# Substitutions in a minibinder against gamma-glutamylcyclotransferase

The target was a bacterial gamma-glutamylcyclotransferase.

Target sequence: MLYFGYCTLLDVAEMARFCPGAKPAGVAQLTGYQLCFSRYQSDPTGGSCDIVARPGHRMWGLLYEMIPAEYDELDRLAGVDKGHLARIDILVTLADGRRLAVTTYQNPGPAGPFTPTPAYCEPILRGAQAIELPATYIAELNEIIAAHGVSQS

Starting binder sequence: MSLDEMVKNATTEEEKKKAAKETVKKYGIDVTVKEVSEQKIFNENGNLLASLVYSPSMNKFAFDFGGKLLVISLKKLQKLLKQ

This is the structural model for those sequences.
């Protein structure tokens, strides 16, 4: 099974902490979406990364090859049973131009913008740099993070 | 309603399933071919109606109706086609 990591799991070391059997399977793009940070409907004091449909935009992510048990662990971490995020299937574009259907997570009922901590954002930026995502995309990540009110400390 | 209109107007999962079923039927798409990564389906006017993407690692098909996506397992697609 293929999972599209676009947030803290852009950092391979972070993924290995939760799913040690997950194998990086290359970078991919998701057209027509943009990264955001959204509050959970069922717990609006909490939130996470999210994706929102945004024509003319695209996102980068890292594909992981996973076994079903590791997907169950991701579901627990994503709070699927709490309604925080839900599994969705998306169509991503590979470096060679082929397209694949893969699975990721999205907030099914965002309750508004969420301000993440700087510590939450560290693996996002660290991961994006380590897997060598385009500099223009890393600049976009920094702009999105700042727009969500993240303090520079 | 024409197939073109059905594809254009499909927004719910059930509407997308119907559009996928009618597309496969009209153009004789062989959903048992698992080595084709992407098939573009053009209508009689030469306009792109849909793309069909097969993902072998997930054993799923993705119908892309101009950015509107239906992802369905081979088993569920075969069941849908029997209706």
């Amino acid at each position: 099974m293929l999972y599209f990591g676009y947030c803290t799991l852009l950092d391979v070391a972070e993924m290995a902490r939760f799913c040690p059997g997950a194998k990086p399977a290359g970078v991919a793009q998701l057209t027509g979406y943009q990264l955001c940070f959204s509050r959970y409907q069922s717990d609006p004091t909490g939130g996470s990364c999210d994706i929102v449909a945004r024509p003319g935009h695209r996102m980068w992510g890292l594909l992981y090859e996973m076994i079903p048990a590791e997907y169950d662990e991701l579901d627990r971490l994503a709070g699927v049973d709490k309604g925080h995020l839900a599994r969705i299937d998306i169509l991503v574009t590979l470096a060679d131009g082929r397209r694949l259907a893969v699975t990721t997570y999205q907030n099914p009922g965002p309750a508004g913008p969420f301000t993440p901590t700087p510590a939450y954002c560290e693996p996002i930026l660290r991961g994006a740099q380590a897997i060598e995502l385009p500099a223009t995309y890393i600049a976009e990540l920094n702009e999105i993070i700042a727009a969500h009110g993240v303090s520079q400390s | 309603m024409s197939l073109d209109e059905m594809v254009k107007n499909a927004t719910t999962e059930e509407e997308k399933k119907k559009a996928a079923k009618e597309t496969v039927k009209k153009y004789g798409i062989d959903v048992t071919v698992k080595e084709v990564s992407e098939q573009k389906i053009f209508n009689e006017n030469g306009n792109l109606l849909a793309s069909l993407v097969y993902s072998p690692s997930m054993n799923k098909f993705a119908f892309d109706f101009g950015g509107k996506l239906l992802v369905i397992s081979l088993k569920k697609l075969q069941k849908l086609l029997k209706q």

All structures and outcomes here were computed predictions, and none was tested by experiment.

1. Compared with the starting design, the binder carrying V71L showed a loss of predicted affinity for the target. V71, on the binder's fourth strand, had rested against the target's D89, and with leucine there the binder could not be placed reliably. Leucine is longer and lacks the beta-branching that suits a strand, so it may have fitted this spot poorly. The starting design remained the running best.

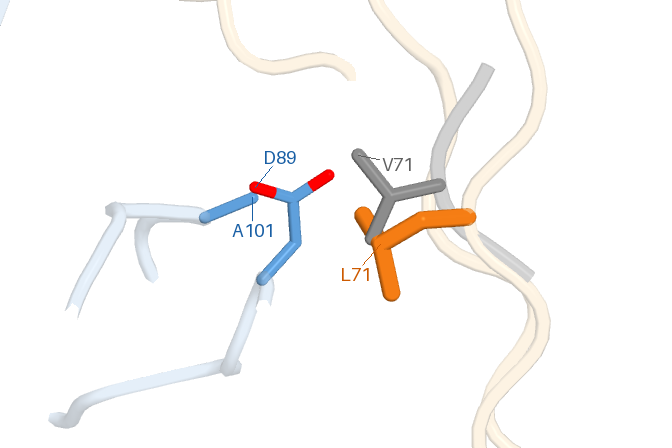
V71L beside target D89 and A101, with the old side chain in gray, the new one in orange and target residues in blue. Dashes in these pictures mark polar contacts in a single prediction; the text follows the consensus of the predictions, so the two can differ.

2. Predicted binding of the target deteriorated after A62W. The alanine, on the binder's third strand, had only grazed target L91 and A101, and the tryptophan variant had no well-defined binding mode. Any space beside that methyl group was probably too small for an indole ring.

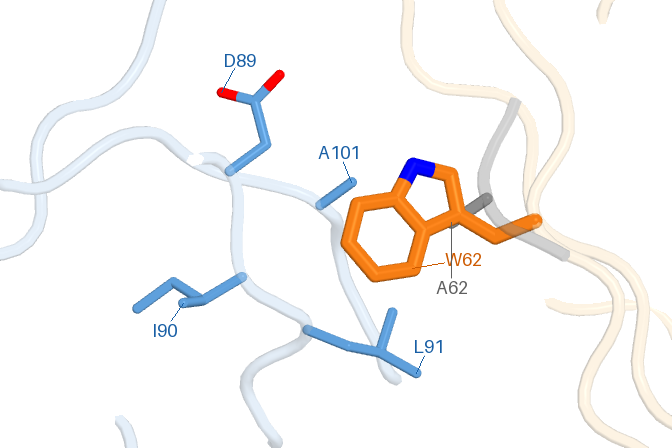
A62W with target D89, I90, L91 and A101.

3. The D64E+V71K variant was expected to bind less tightly than the running best. Binder D64, on the third strand, had lain against target L91 and formed a salt bridge with target R99, while V71 touched target D89. On paper, glutamate kept the charge and lysine offered D89 a partner, but no convincing complex emerged. Either longer side chain could have been responsible.

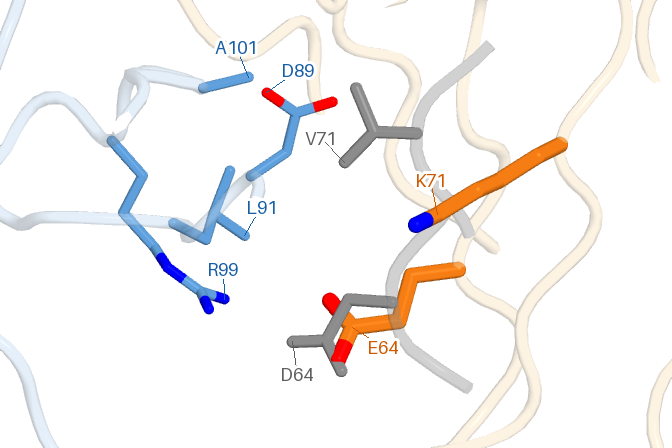
D64E+V71K with target D89, L91, R99 and A101.

4. With S55T+S57K, the modelled interaction was greatly reinforced. On the binder's second strand, T55 kept the serine's packing against target A101 and its hydrogen bond to that residue's backbone, and also reached target L100, presumably through the extra methyl group. In the adjoining loop, S57 had only brushed target M1 and L2, whereas K57 lay against L2 and formed a salt bridge with target E65. Lysine suits such a site, with a hydrocarbon stem for the leucine and a charged tip for the acid. Binder M58 also gained contact with target M1 and L2. Neither substitution was tested alone, and both were carried forward in the new running best.

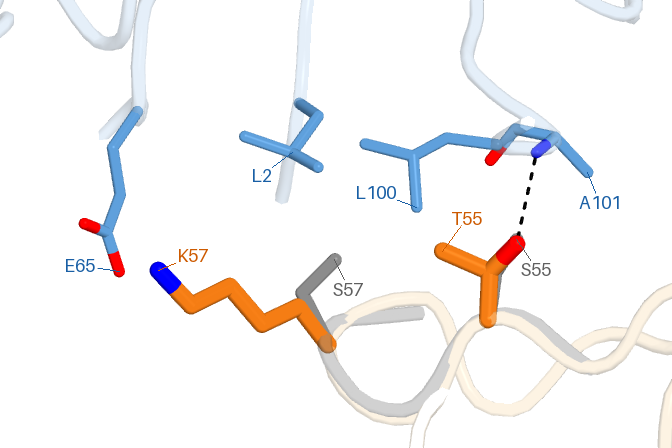
S55T+S57K with target L2, E65, L100 and A101.

5. In this binder, K60Y sharply reduced predicted binding. K60, on the third strand, had formed a salt bridge with target D89. The tyrosine instead packed against target A101 and hydrogen-bonded to its backbone, while binder V36 lost contact with target L100 and binder M58 with target V102. The new interactions apparently could not make up for the charge pair and the lost packing.

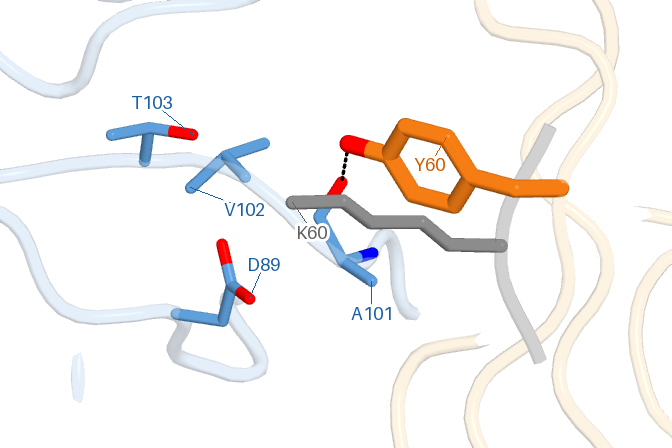
K60Y with target D89, A101, V102 and T103.

6. Against the running best, the binder carrying V53D showed a large loss of computed affinity. V53, on the second strand, had packed against target L91 and R99, and the variant found no dependable position on the target. An aspartate might have been expected to pair with the arginine, but the cost of stripping water from a carboxylate beside L91, along with the loss of nonpolar contact, probably dominated.

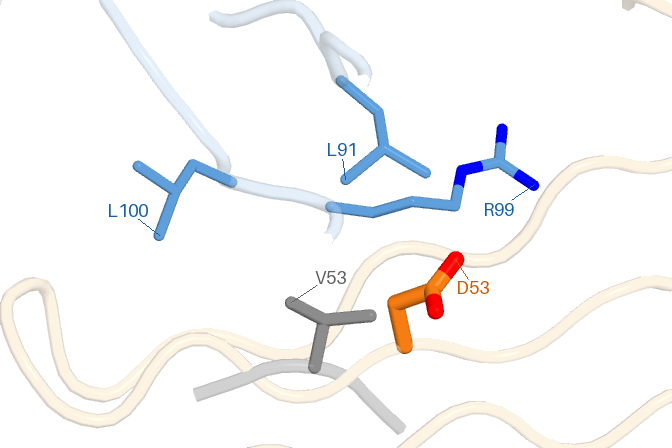
V53D with target L91, R99 and L100.

7. Modelled binding deteriorated badly after E38D+K60I, and the arrangement of the complex became uncertain. E38, on the binder's first strand, had paired with target R99, and K60 with target D89. Isoleucine could not form a salt bridge, and the shorter aspartate may have fallen short of the arginine, though their shares of the damage could not be separated.

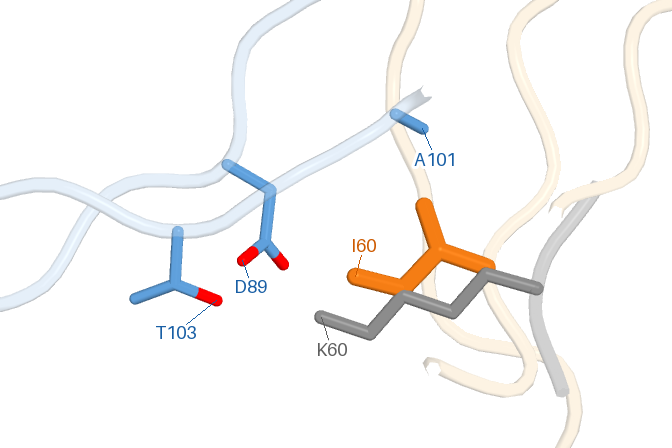
K60I with target D89, A101 and T103.

8. The S51T+K60Q variant was predicted to bind far less tightly than the running best. S51, on the binder's second strand, had made only glancing contact with target R99, and the variant gave no trustworthy complex to inspect. Glutamine is long and polar but has no charge to offer target D89. That made position 60 the likelier culprit, although the threonine could not be cleared.

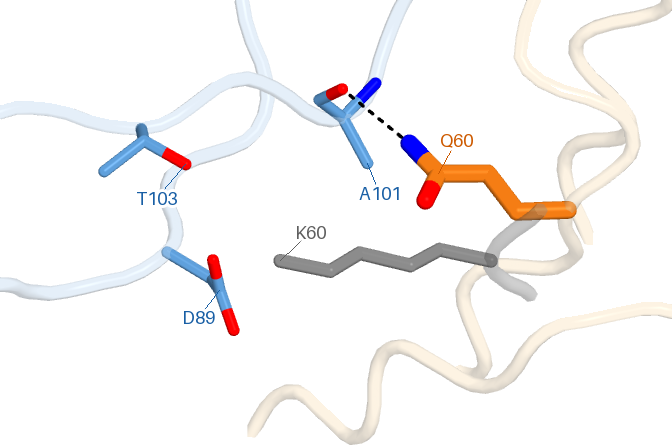
K60Q with target D89, A101 and T103.

9. M58F undermined the predicted interaction. The methionine in this binder loop had spread across target M1, L2 and V102, whereas phenylalanine touched only L2, and neighboring K57 lost its own packing there. Elsewhere, binder S51 gained a hydrogen bond to target R99, and binder K60 gained one to target T103 along with contact to A101, but these did not compensate. A flexible chain probably followed this surface better than a rigid ring.

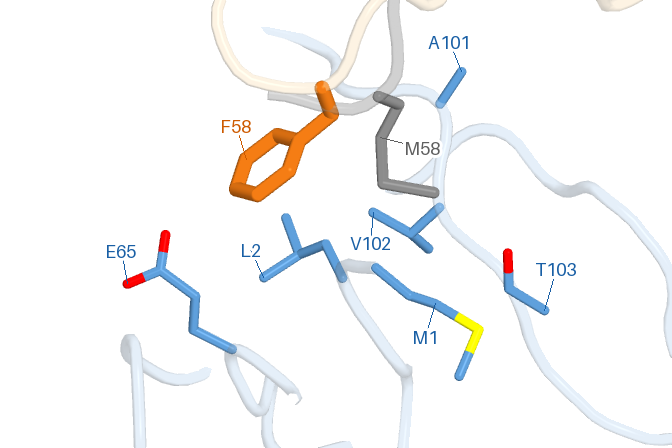
M58F with target M1, L2, E65, A101, V102 and T103.

10. In this binder, K60R+D64M greatly reduced computed binding and left no credible docked structure. The original residues had formed salt bridges with target D89 and R99, respectively. Methionine might still have covered target L91, as D64 had, but could not complement the charge of R99. Arginine preserved the charge at position 60 with a bulkier head, so it too may have contributed.

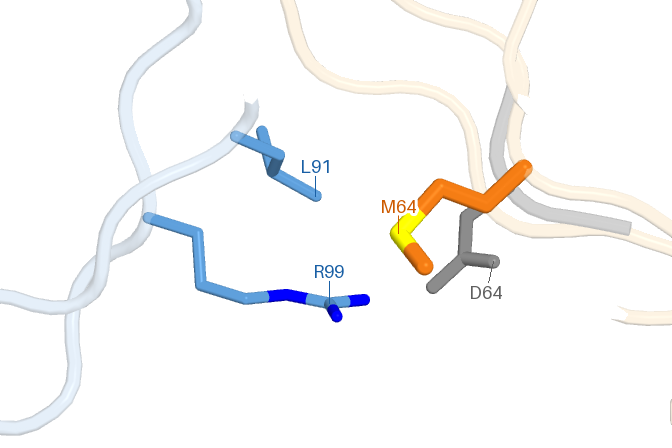
D64M with target L91 and R99.

11. Relative to the running best, the binder carrying K57R+K60R showed a steep drop in predicted affinity. R57 kept the salt bridge with target E65 but no longer lay against target L2, and R60 only skimmed target D89, where lysine had made a salt bridge. Both charges were conserved, which suggested that the shape of lysine mattered at one or both positions.

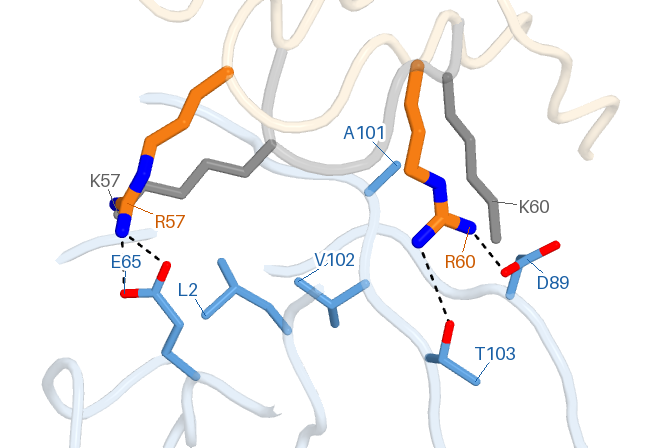
K57R+K60R with target residues including L2, E65 and D89.

12. Predicted binding fell severely after D64N+L69A, with no settled placement of the binder. Asparagine kept roughly the size of D64 but removed the charge facing target R99. On the binder's fourth strand, alanine cut away most of a side chain that had covered target I90 and L91. Either the electrostatic or the hydrophobic loss could have accounted for the result.

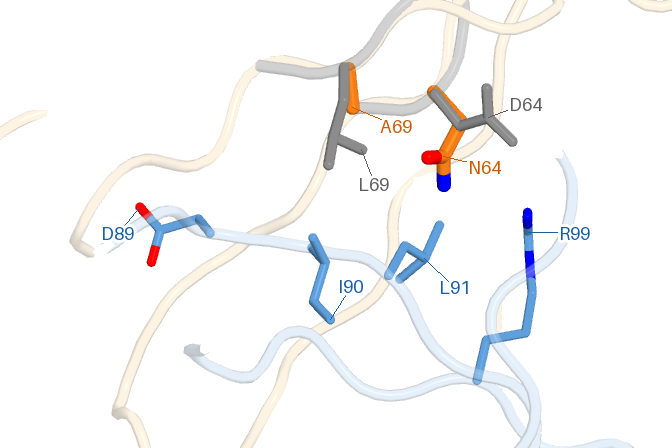
D64N+L69A, overlaid on the earlier design's pose, with target D89, I90, L91 and R99.

13. The L69V variant was expected to bind more tightly than the running best. Leucine had touched target I90 and L91, while valine kept only L91, and binder V36 lost contact with target L100. The binder's third strand, however, gained packing: K60 against target D89, A62 against target L91 and D64 against target R99. A compact, beta-branched residue may have let the sheet settle closer while retaining a nonpolar contact. L69V was carried forward alongside S55T+S57K.

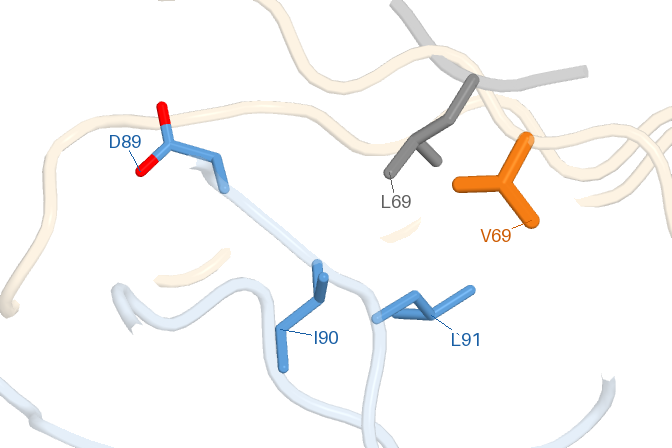
L69V with target D89, I90 and L91.

14. With S51Y+T55Y, the modelled interaction was heavily undermined, and no reliable complex was obtained. Binder T55 had fitted against target L100 and A101 and hydrogen-bonded to the A101 backbone, while binder S51 sat at the fringe of target R99. Tyrosine carries its hydroxyl much farther out than threonine, so it probably could not preserve that bond, and either ring may have crowded the second strand away from the target.

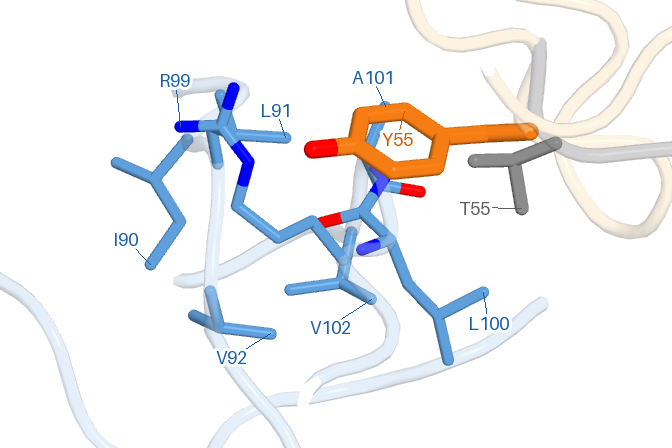
T55Y, overlaid on the earlier design's pose, with target residues including L91, R99, L100 and A101.

15. In this binder, V36E boosted predicted binding. In the running best, this loop valine had no consistent contact with the target. Glutamate formed a salt bridge with target R98 and packed against target L100, so its greater reach and negative charge seemed to put an idle position to use. The variant became the running best.

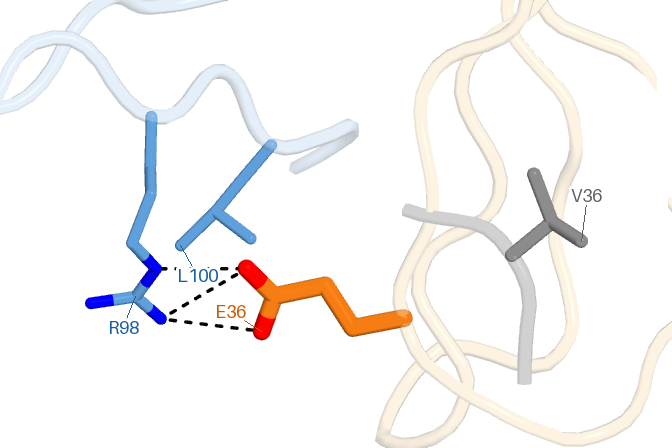
V36E with target R98 and L100, the earlier binder overlaid on the variant's pose.

16. In comparison to the running best, the binder carrying D64Q+V71N showed a large loss of predicted affinity and could not be positioned with any certainty. Binder D64 had packed against target L91 and R99 and paired with the arginine's charge, while binder V71 lay against target D89 and I90. The amides removed a charge at one site and a nonpolar, strand-favoring residue at the other, and either or both may have mattered.

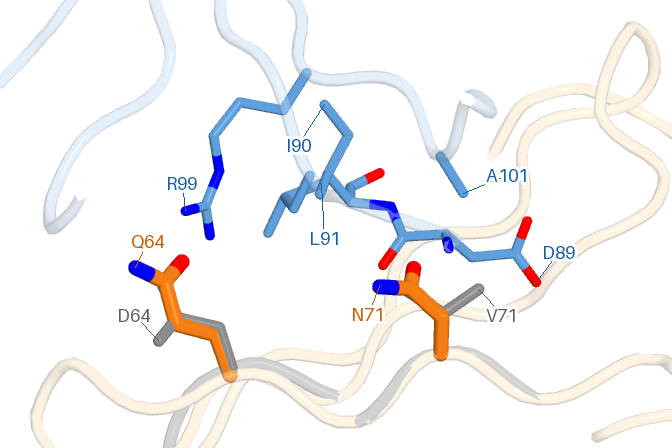
D64Q+V71N, overlaid on the earlier design's pose, with target D89, I90, L91, R99 and A101.

The best design overall came from trial 15 and carried V36E+S55T+S57K+L69V. It was predicted to bind far better than the starting design, with a confidently modelled interface.

Final binder sequence: MSLDEMVKNATTEEEKKKAAKETVKKYGIDVTVKEESEQKIFNENGNLLASLVYTPKMNKFAFDFGGKVLVISLKKLQKLLKQ

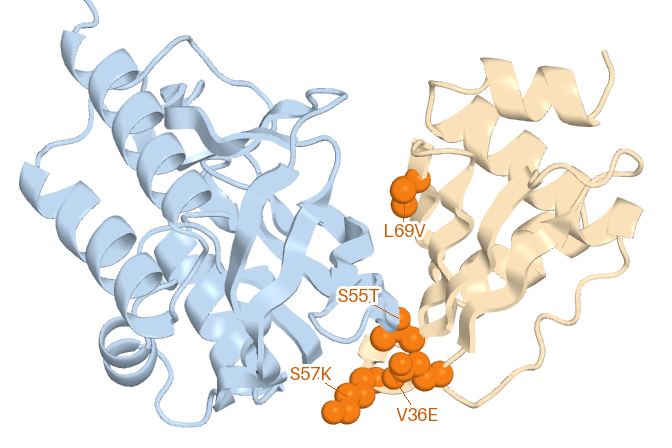
The whole final complex, with the target in pale blue, the binder in pale orange and side chains that differ from the start as orange spheres.

For this target, the predictions favored compact side chains over the strand surface around its L91, L100 and A101. Binder V53, A62 and V69 gathered around target L91, binder V71 covered target D89 and I90, and binder T55 combined packing with a hydrogen bond to the target's A101 backbone. A flexible methionine at binder position 58 spanned target M1, L2, V102 and T103.

Around that patch, the predictions favored complementary charges: binder E36 for target R98, binder E38 and D64 for target R99, and lysines at binder positions 57 and 60 for target E65 and D89. Every variant that replaced K60 or D64 fared worse, even with the charge conserved, although D64 was never changed alone.

The clearest things to avoid in the binder, judged from single substitutions, were aromatic rings at positions 58, 60 and 62, an aspartate at 53 and a leucine at 71. Across the nonpolar center, the predictions favored close fit over bulk.